Designing a minibinder against an SRPBCC family protein

The target is an SRPBCC family protein from Pseudomonadota, possibly a single domain of it. Its site combines the face of a long helix with neighbouring strands and loops, offering hydrophobic patches bordered by charged side chains.

The target sequence is: MSCDTAFIRVRRSADEVFAFMADPANMSLWSFGTWRTEIDSAGLVRGTSIKDGAETYVRVEAHPEQRLIDYHVGTTPGSLSARIFGRVTPEAVFGDGLGTGLALTVFRTAEMDDARWESLIAAHRVELDIVKSALETGHDHRNA

The starting binder, a helical chain of 63 residues, is: MTELEKDLKNLVKRYVDYYIEEDRKDELEEAFERLLLFFDEKEQELMRSFYEEFIEENKEDFR

A model of the two together, with the target as the first chain:
Amino acid sequence: MSCDTAFIRVRRSADEVFAFMADPANMSLWSFGTWRTEIDSAGLVRGTSIKDGAETYVRVEAHPEQRLIDYHVGTTPGSLSARIFGRVTPEAVFGDGLGTGLALTVFRTAEMDDARWESLIAAHRVELDIVKSALETGHDHRNA
Amino acid sequence: MTELEKDLKNLVKRYVDYYIEEDRKDELEEAFERLLLFFDEKEQELMRSFYEEFIEENKEDFR
């Protein structure tokens, strides 16, 4: 069983970074599995993958005291698993002026072959670049 | 162009623009190849076409 963590520094406050990552409405700004989204009244994200148009369901569970976000992900609304999480670390922990730390961790499930896994972990690195851009510059590709 | 193709074009544009705006153009080619790993060969070919288009549009930054 494999685990991967992508990491980036964002020149915004920990509160701003956390609020951005914890808001299901923002997933279409950065998440490849939910590039286009509809969000129901209960907050469940139904997304369309930029890769192939496949549907992905996400429930975002935010833990503000820990600055932790659990992403419960699945192909149907009834079979979500918390295999992706985000962790936000304040700049003061690093003390170097490079900003808030944002980690995004994924666990490899038994159904993921090597190609699926490698593409997923590569995507996380790109997604974090997009998150940094959106937060630091206000870029929104949905308006392009 | 299909909706997916429009999305891919916008993603590539966003990514190129980001690296230029951040004065990180020396990193752009490697970063773009990393982006392509998520996609299958058909989409990669299309994305490379968009990438070349956007590089040409910004050729003064890549001289």

The binder's first helix runs from target Trp35 and Ile50 towards Asp129 and Ser133, while its second lies against target Phe32, Ala122 and Val126. All structures and outcomes here are computed, and none has been checked by experiment. Each round makes one or more replacements in the binder and is compared with the parent, the best design up to that point.

The first round changes phenylalanine 39 to leucine, which is predicted to be harmful. From the loop after the second helix, the phenylalanine rests against target Ile50 and Lys51. Leucine keeps only Lys51, so it is probably too small to cover this patch. The starting design remains the parent.

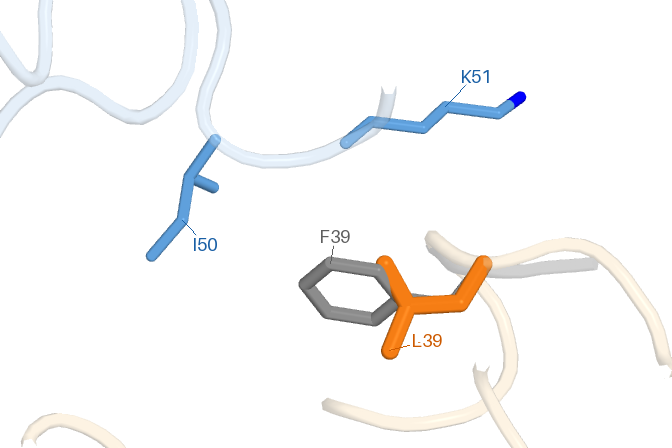
Phenylalanine 39 to leucine beside target Ile50 and Lys51, with the old side chain gray, the new one orange and target residues blue. In every panel, a dashed line is a polar contact in that particular model; only those that persist from model to model count as bonds in the text.

Changing tyrosine 19 to phenylalanine, in the first helix, is expected to help. The tyrosine hydrogen-bonds to target Asp129, which phenylalanine only grazes, but binder Tyr18 now forms that bond instead. Binder Arg34 also gains contact with target Ala122. The hydroxyl seems dispensable when a neighbour can serve the carboxylate, and this design becomes the parent.

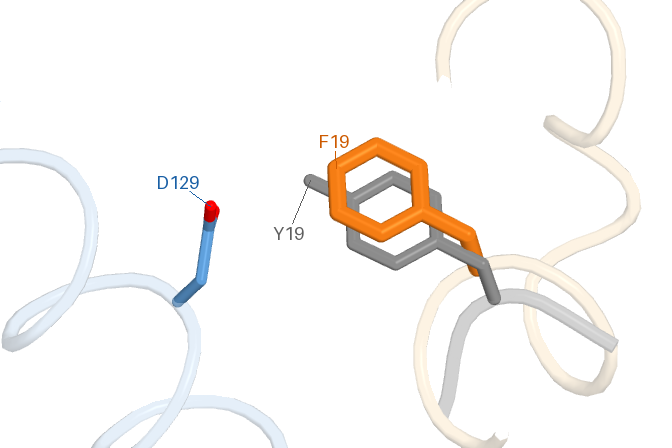
Tyrosine 19 to phenylalanine, with target Asp129.

Round three tries phenylalanine 39 to leucine on the new parent, and it is expected to hurt. Leucine again loses target Ile50. Binder Arg24 gains a salt bridge to target Asp129 while binder Tyr18 loses its hydrogen bond there. The same result in two backgrounds strengthens the case for the ring, and the parent stands.

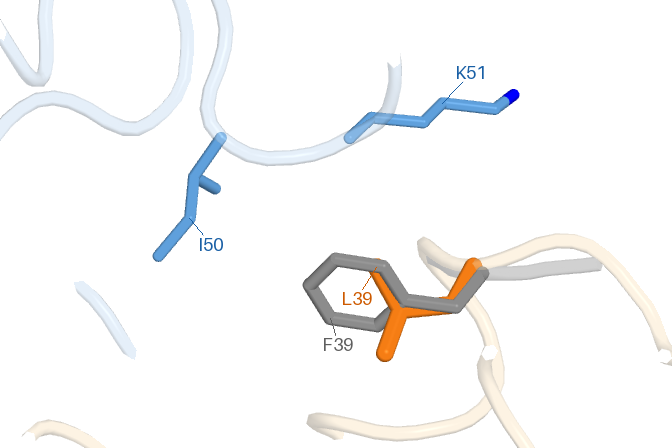
Phenylalanine 39 to leucine, with target Ile50 and Lys51.

Next come glutamate 3 to arginine, tyrosine 15 to leucine and glutamate 43 to arginine, together predicted to be harmful. Position 3 trades a salt bridge with target Arg36 for a clash of like charges. Leucine 15 loses the tyrosine's hydrogen bond to target Asp129 and most of its contact with Val126. Binder Arg43, in the third helix, gains a bond to the backbone of target Lys51. Either loss could be responsible, and none of the three is kept.

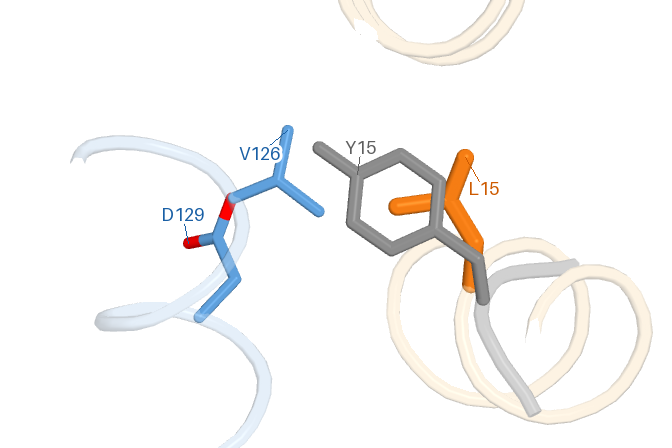
Tyrosine 15 to leucine, with target Val126 and Asp129.

In round five, tyrosine 18 to threonine is expected to hurt. This first-helix tyrosine touches target Asp129 and Ser133 and hydrogen-bonds to the former, whereas threonine reaches only Ser133. Binder Phe19 and Arg24 move in on Asp129, apparently without making up the loss, so the tyrosine stays.

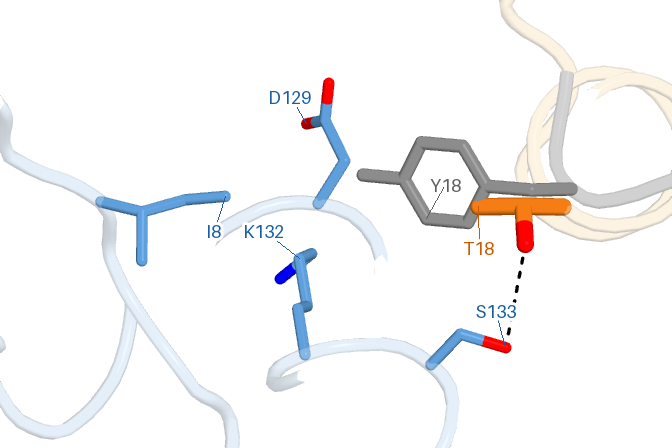
Tyrosine 18 to threonine, with target Asp129, Lys132 and Ser133.

Combining aspartate 7 to glutamate, leucine 37 to lysine and phenylalanine 39 to serine is predicted to be harmful. Binder Glu7 preserves the salt bridge to target Arg36, and binder Lys37 still touches target Ala122. Serine 39, however, has no lasting contact with the target. The leucine rounds make it the likeliest culprit, though it is not tested alone, and the set is dropped.

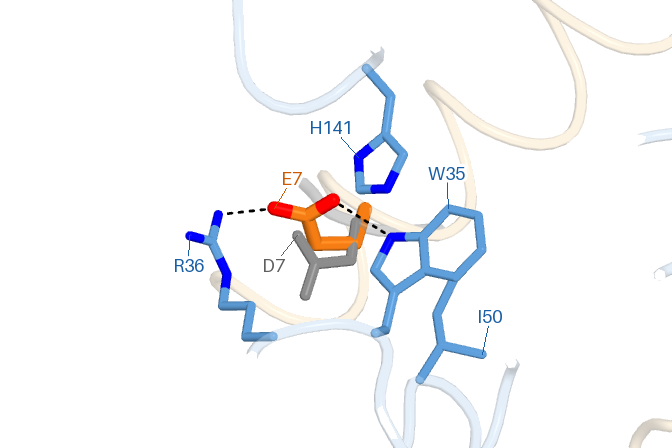
Aspartate 7 to glutamate, with target Trp35, Arg36 and Ile50.

Round seven brings leucine 4 to aspartate, aspartate 7 to leucine and glutamate 22 to glutamine, which are expected to hurt badly. The binder can no longer be placed reliably, so only the old contacts are informative. In the parent, Leu4 lies against target Ile50, Asp7 pairs with target Arg36 and Glu22 with target Arg11. Putting a charge beside Ile50 while removing two salt bridges is a plausible cause. The parent is unchanged.

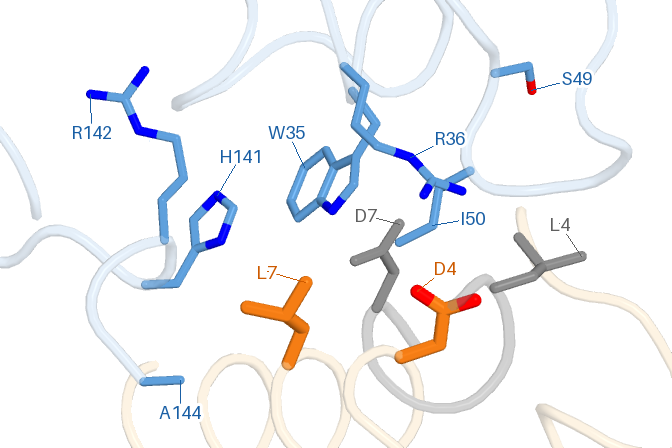
Leucine 4 to aspartate and aspartate 7 to leucine, with target Trp35, Arg36 and Ile50.

Leucine 11 to isoleucine is predicted to be very harmful. From the first helix, the leucine fits among target Phe32, Trp35 and Ile50. Isoleucine misses Phe32, binder Leu8 loses target Ile50, and hydrogen bonds to target Ser133 and Asp129 disappear. Branching nearer the backbone may shift how the whole helix sits, and leucine is retained.

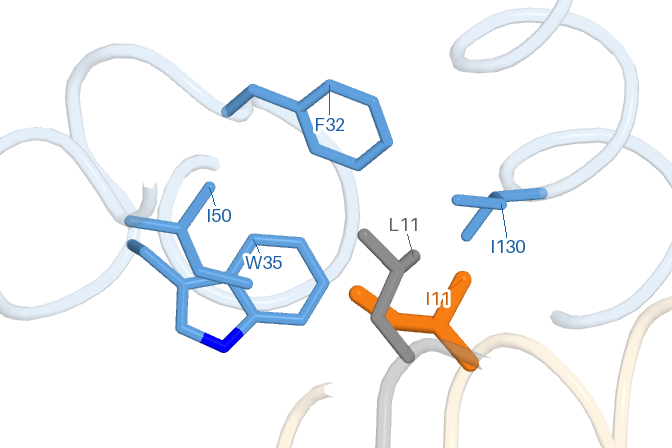
Leucine 11 to isoleucine, with target Phe32, Trp35 and Ile50.

With phenylalanine 39 to arginine, round nine is expected to hurt severely. The ring's contacts with target Ile50 and Lys51 give way to a complex too uncertain to interpret. A positive charge probably suits neither the isoleucine nor the lysine, and the replacement is discarded.

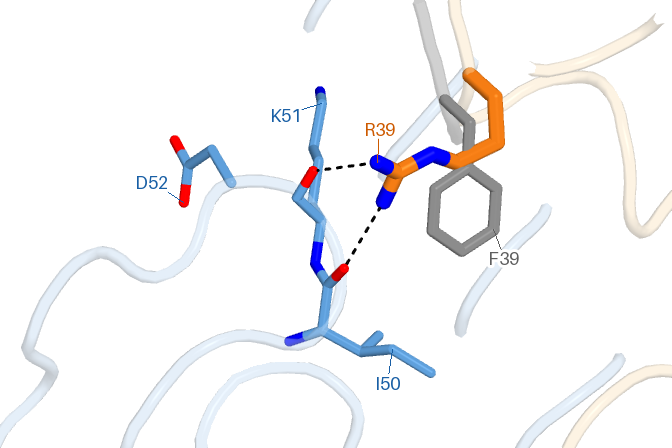
Phenylalanine 39 to arginine, with target Ile50, Lys51 and Asp52.

Next door, at the end of the second helix, phenylalanine 38 to aspartate is predicted to be strongly harmful. Aspartate still touches target Phe32, Lys51 and Ala123 and adds a hydrogen bond to Ser119, though binder Arg34 loses target Ala122 and Arg125. The contacts alone hardly explain so large a drop; the likely cost is burying a carboxylate in a mostly nonpolar spot. Phenylalanine stays.

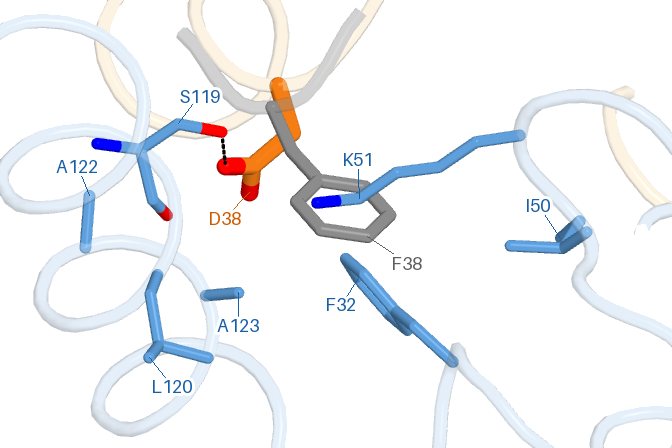
Phenylalanine 38 to aspartate, with target Phe32, Lys51, Ser119 and Ala123.

Round eleven joins tyrosine 18 to threonine, glutamate 22 to leucine and leucine 35 to alanine, and the trio is predicted to be helpful. Threonine touches target Asp129 and Ser133. Leucine 22 gives up the salt bridge to target Arg11, but removes a negative charge near Glu136 and settles against Lys132 and Ser133. Alanine 35, in the second helix, keeps target Val126 and loses Phe32. Binder Arg14 also shifts towards target Ile130 and His141. Since the threonine was unfavorable alone, the gain presumably comes from its companions or from the combination. All three enter the new parent.

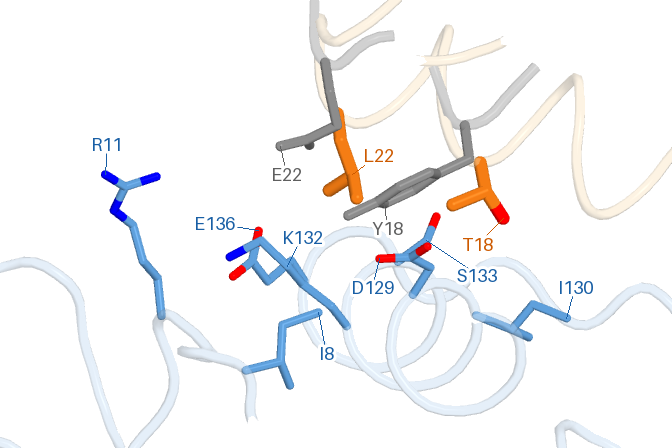
Tyrosine 18 to threonine and glutamate 22 to leucine, with target Arg11, Asp129, Lys132, Ser133 and Glu136.

Asparagine 10 to isoleucine, in the first helix, is expected to help. A hydrogen bond to target Trp35 becomes a nonpolar contact, which probably suits the broad indole ring better. Binder Glu3 regains its salt bridge to target Arg36, and binder Leu8 returns to target Ile50. This design becomes the parent.

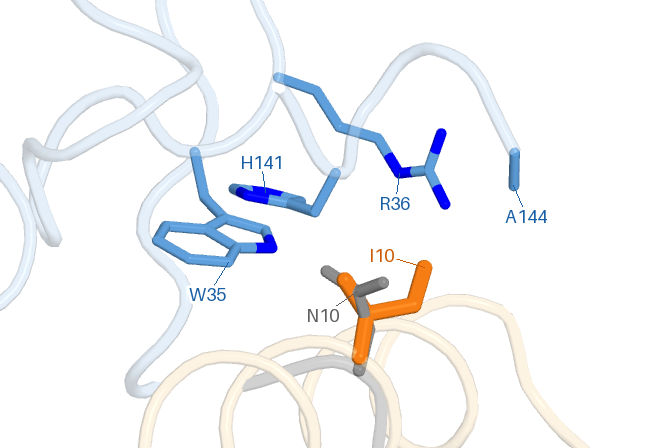
Asparagine 10 to isoleucine, with target Trp35 and Arg36.

Round thirteen, leucine 4 to lysine, is predicted to be harmless but brings no gain. Contacts with target Ile50 and Asp52 are exchanged for a hydrogen bond to the backbone of Lys51. At this end of the first helix the two seem to be worth about the same, and the parent keeps leucine.

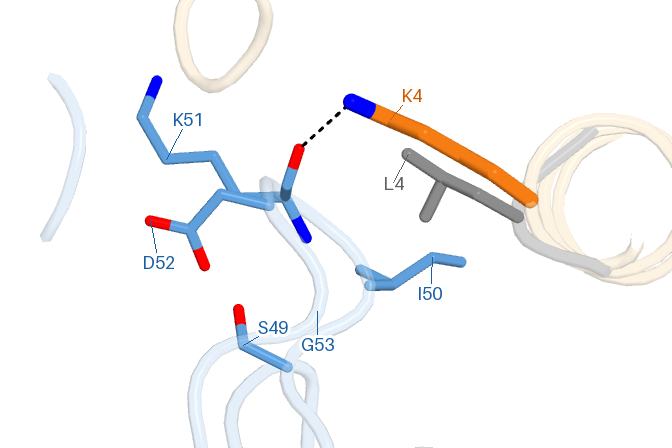
Leucine 4 to lysine, with target Ile50, Lys51 and Asp52.

Replacing glutamate 21 with leucine is expected to hurt. Late in the first helix, the glutamate hydrogen-bonds to target Ser133 and His139. Leucine still touches His139 but can make neither bond. Other binder residues take over Ser133, yet this spot appears to want a polar partner, so glutamate remains.

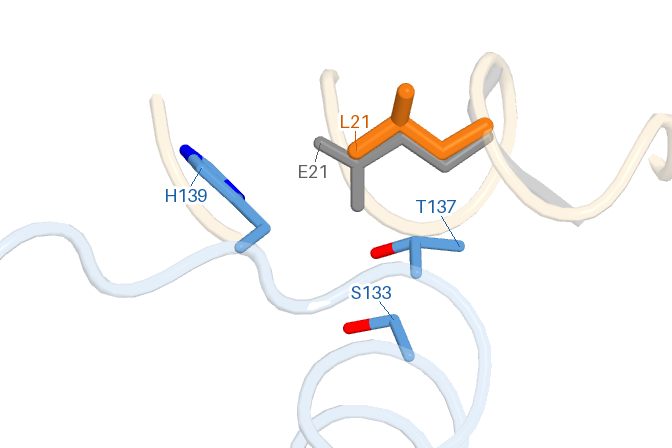
Glutamate 21 to leucine, with target Ser133, Thr137 and His139.

In round fifteen, arginine 14 to glutamine is predicted to be very harmful. Both side chains reach from the first helix to target Ile130, His139 and His141, but only arginine hydrogen-bonds to His141 and the backbone of His139. Its length and multiple donors probably matter, and it is kept.

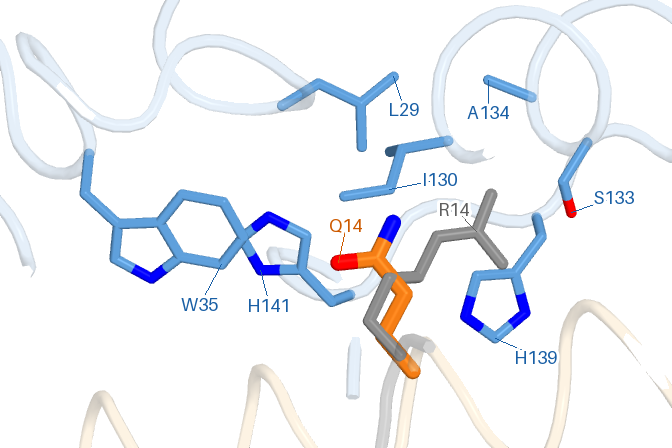
Arginine 14 to glutamine, with target Ile130, His139 and His141.

Together, leucine 4 to lysine, arginine 14 to alanine and phenylalanine 38 to tyrosine are expected to hurt greatly. Lysine behaves as it did alone, when it was neutral. Alanine touches only target His141, forfeiting the arginine's hydrogen bonds, and tyrosine keeps most of the ring's contacts but loses target Ser119. The glutamine result points to position 14, although the tyrosine's share is unknown. None is carried forward.

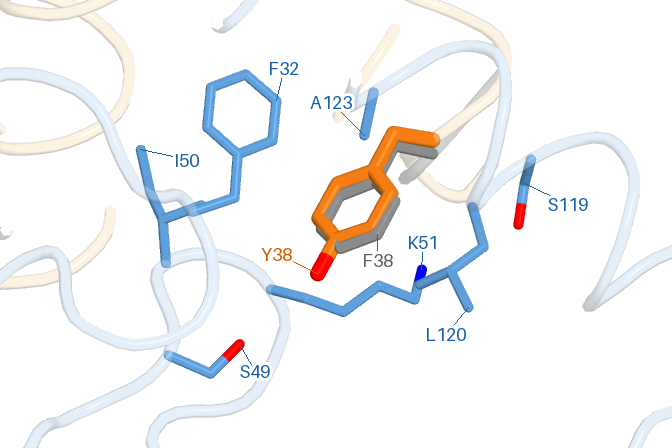
Phenylalanine 38 to tyrosine, with target Phe32, Lys51, Ser119 and Ala123.

The best design is the one from round twelve, carrying Ile10, Thr18, Phe19, Leu22 and Ala35. It is predicted to be far better than the start, with a confidently modelled interface.

Its sequence is: MTELEKDLKILVKRYVDTFIELDRKDELEEAFERALLFFDEKEQELMRSFYEEFIEENKEDFR

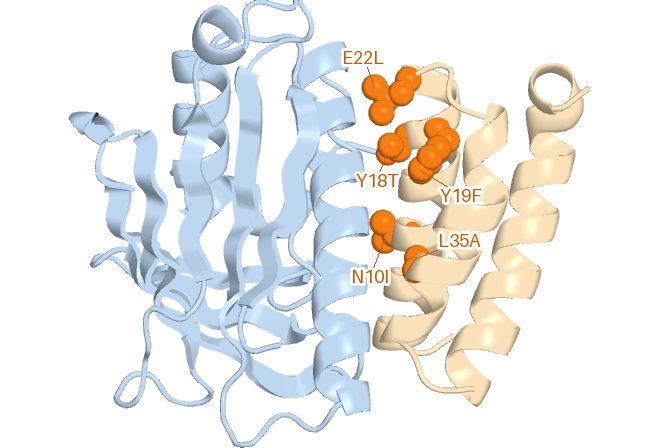
The final complex, with the target pale blue, the binder pale orange and side chains that differ from the start as orange spheres.

For this target, the predictions favor a hydrophobic core over target Phe32, Trp35 and Ile50, built from binder leucine 11, isoleucine 10 and phenylalanines 38 and 39. Beside it they favor arginine 14 and glutamate 21 as hydrogen-bonding partners around target Ser133, His139 and His141. Binder position 19 does well without a hydroxyl, and position 4 accepts leucine or lysine. Less certain, because they come from combined replacements, are acids at binder positions 3 and 7 facing target Arg36, tyrosine 15 at target Asp129, and the grouping of threonine 18, leucine 22 and alanine 35. The predictions weigh against charge at 38 or 39, a smaller side chain at 39, branching near the backbone at 11, and shortening the arginine at 14.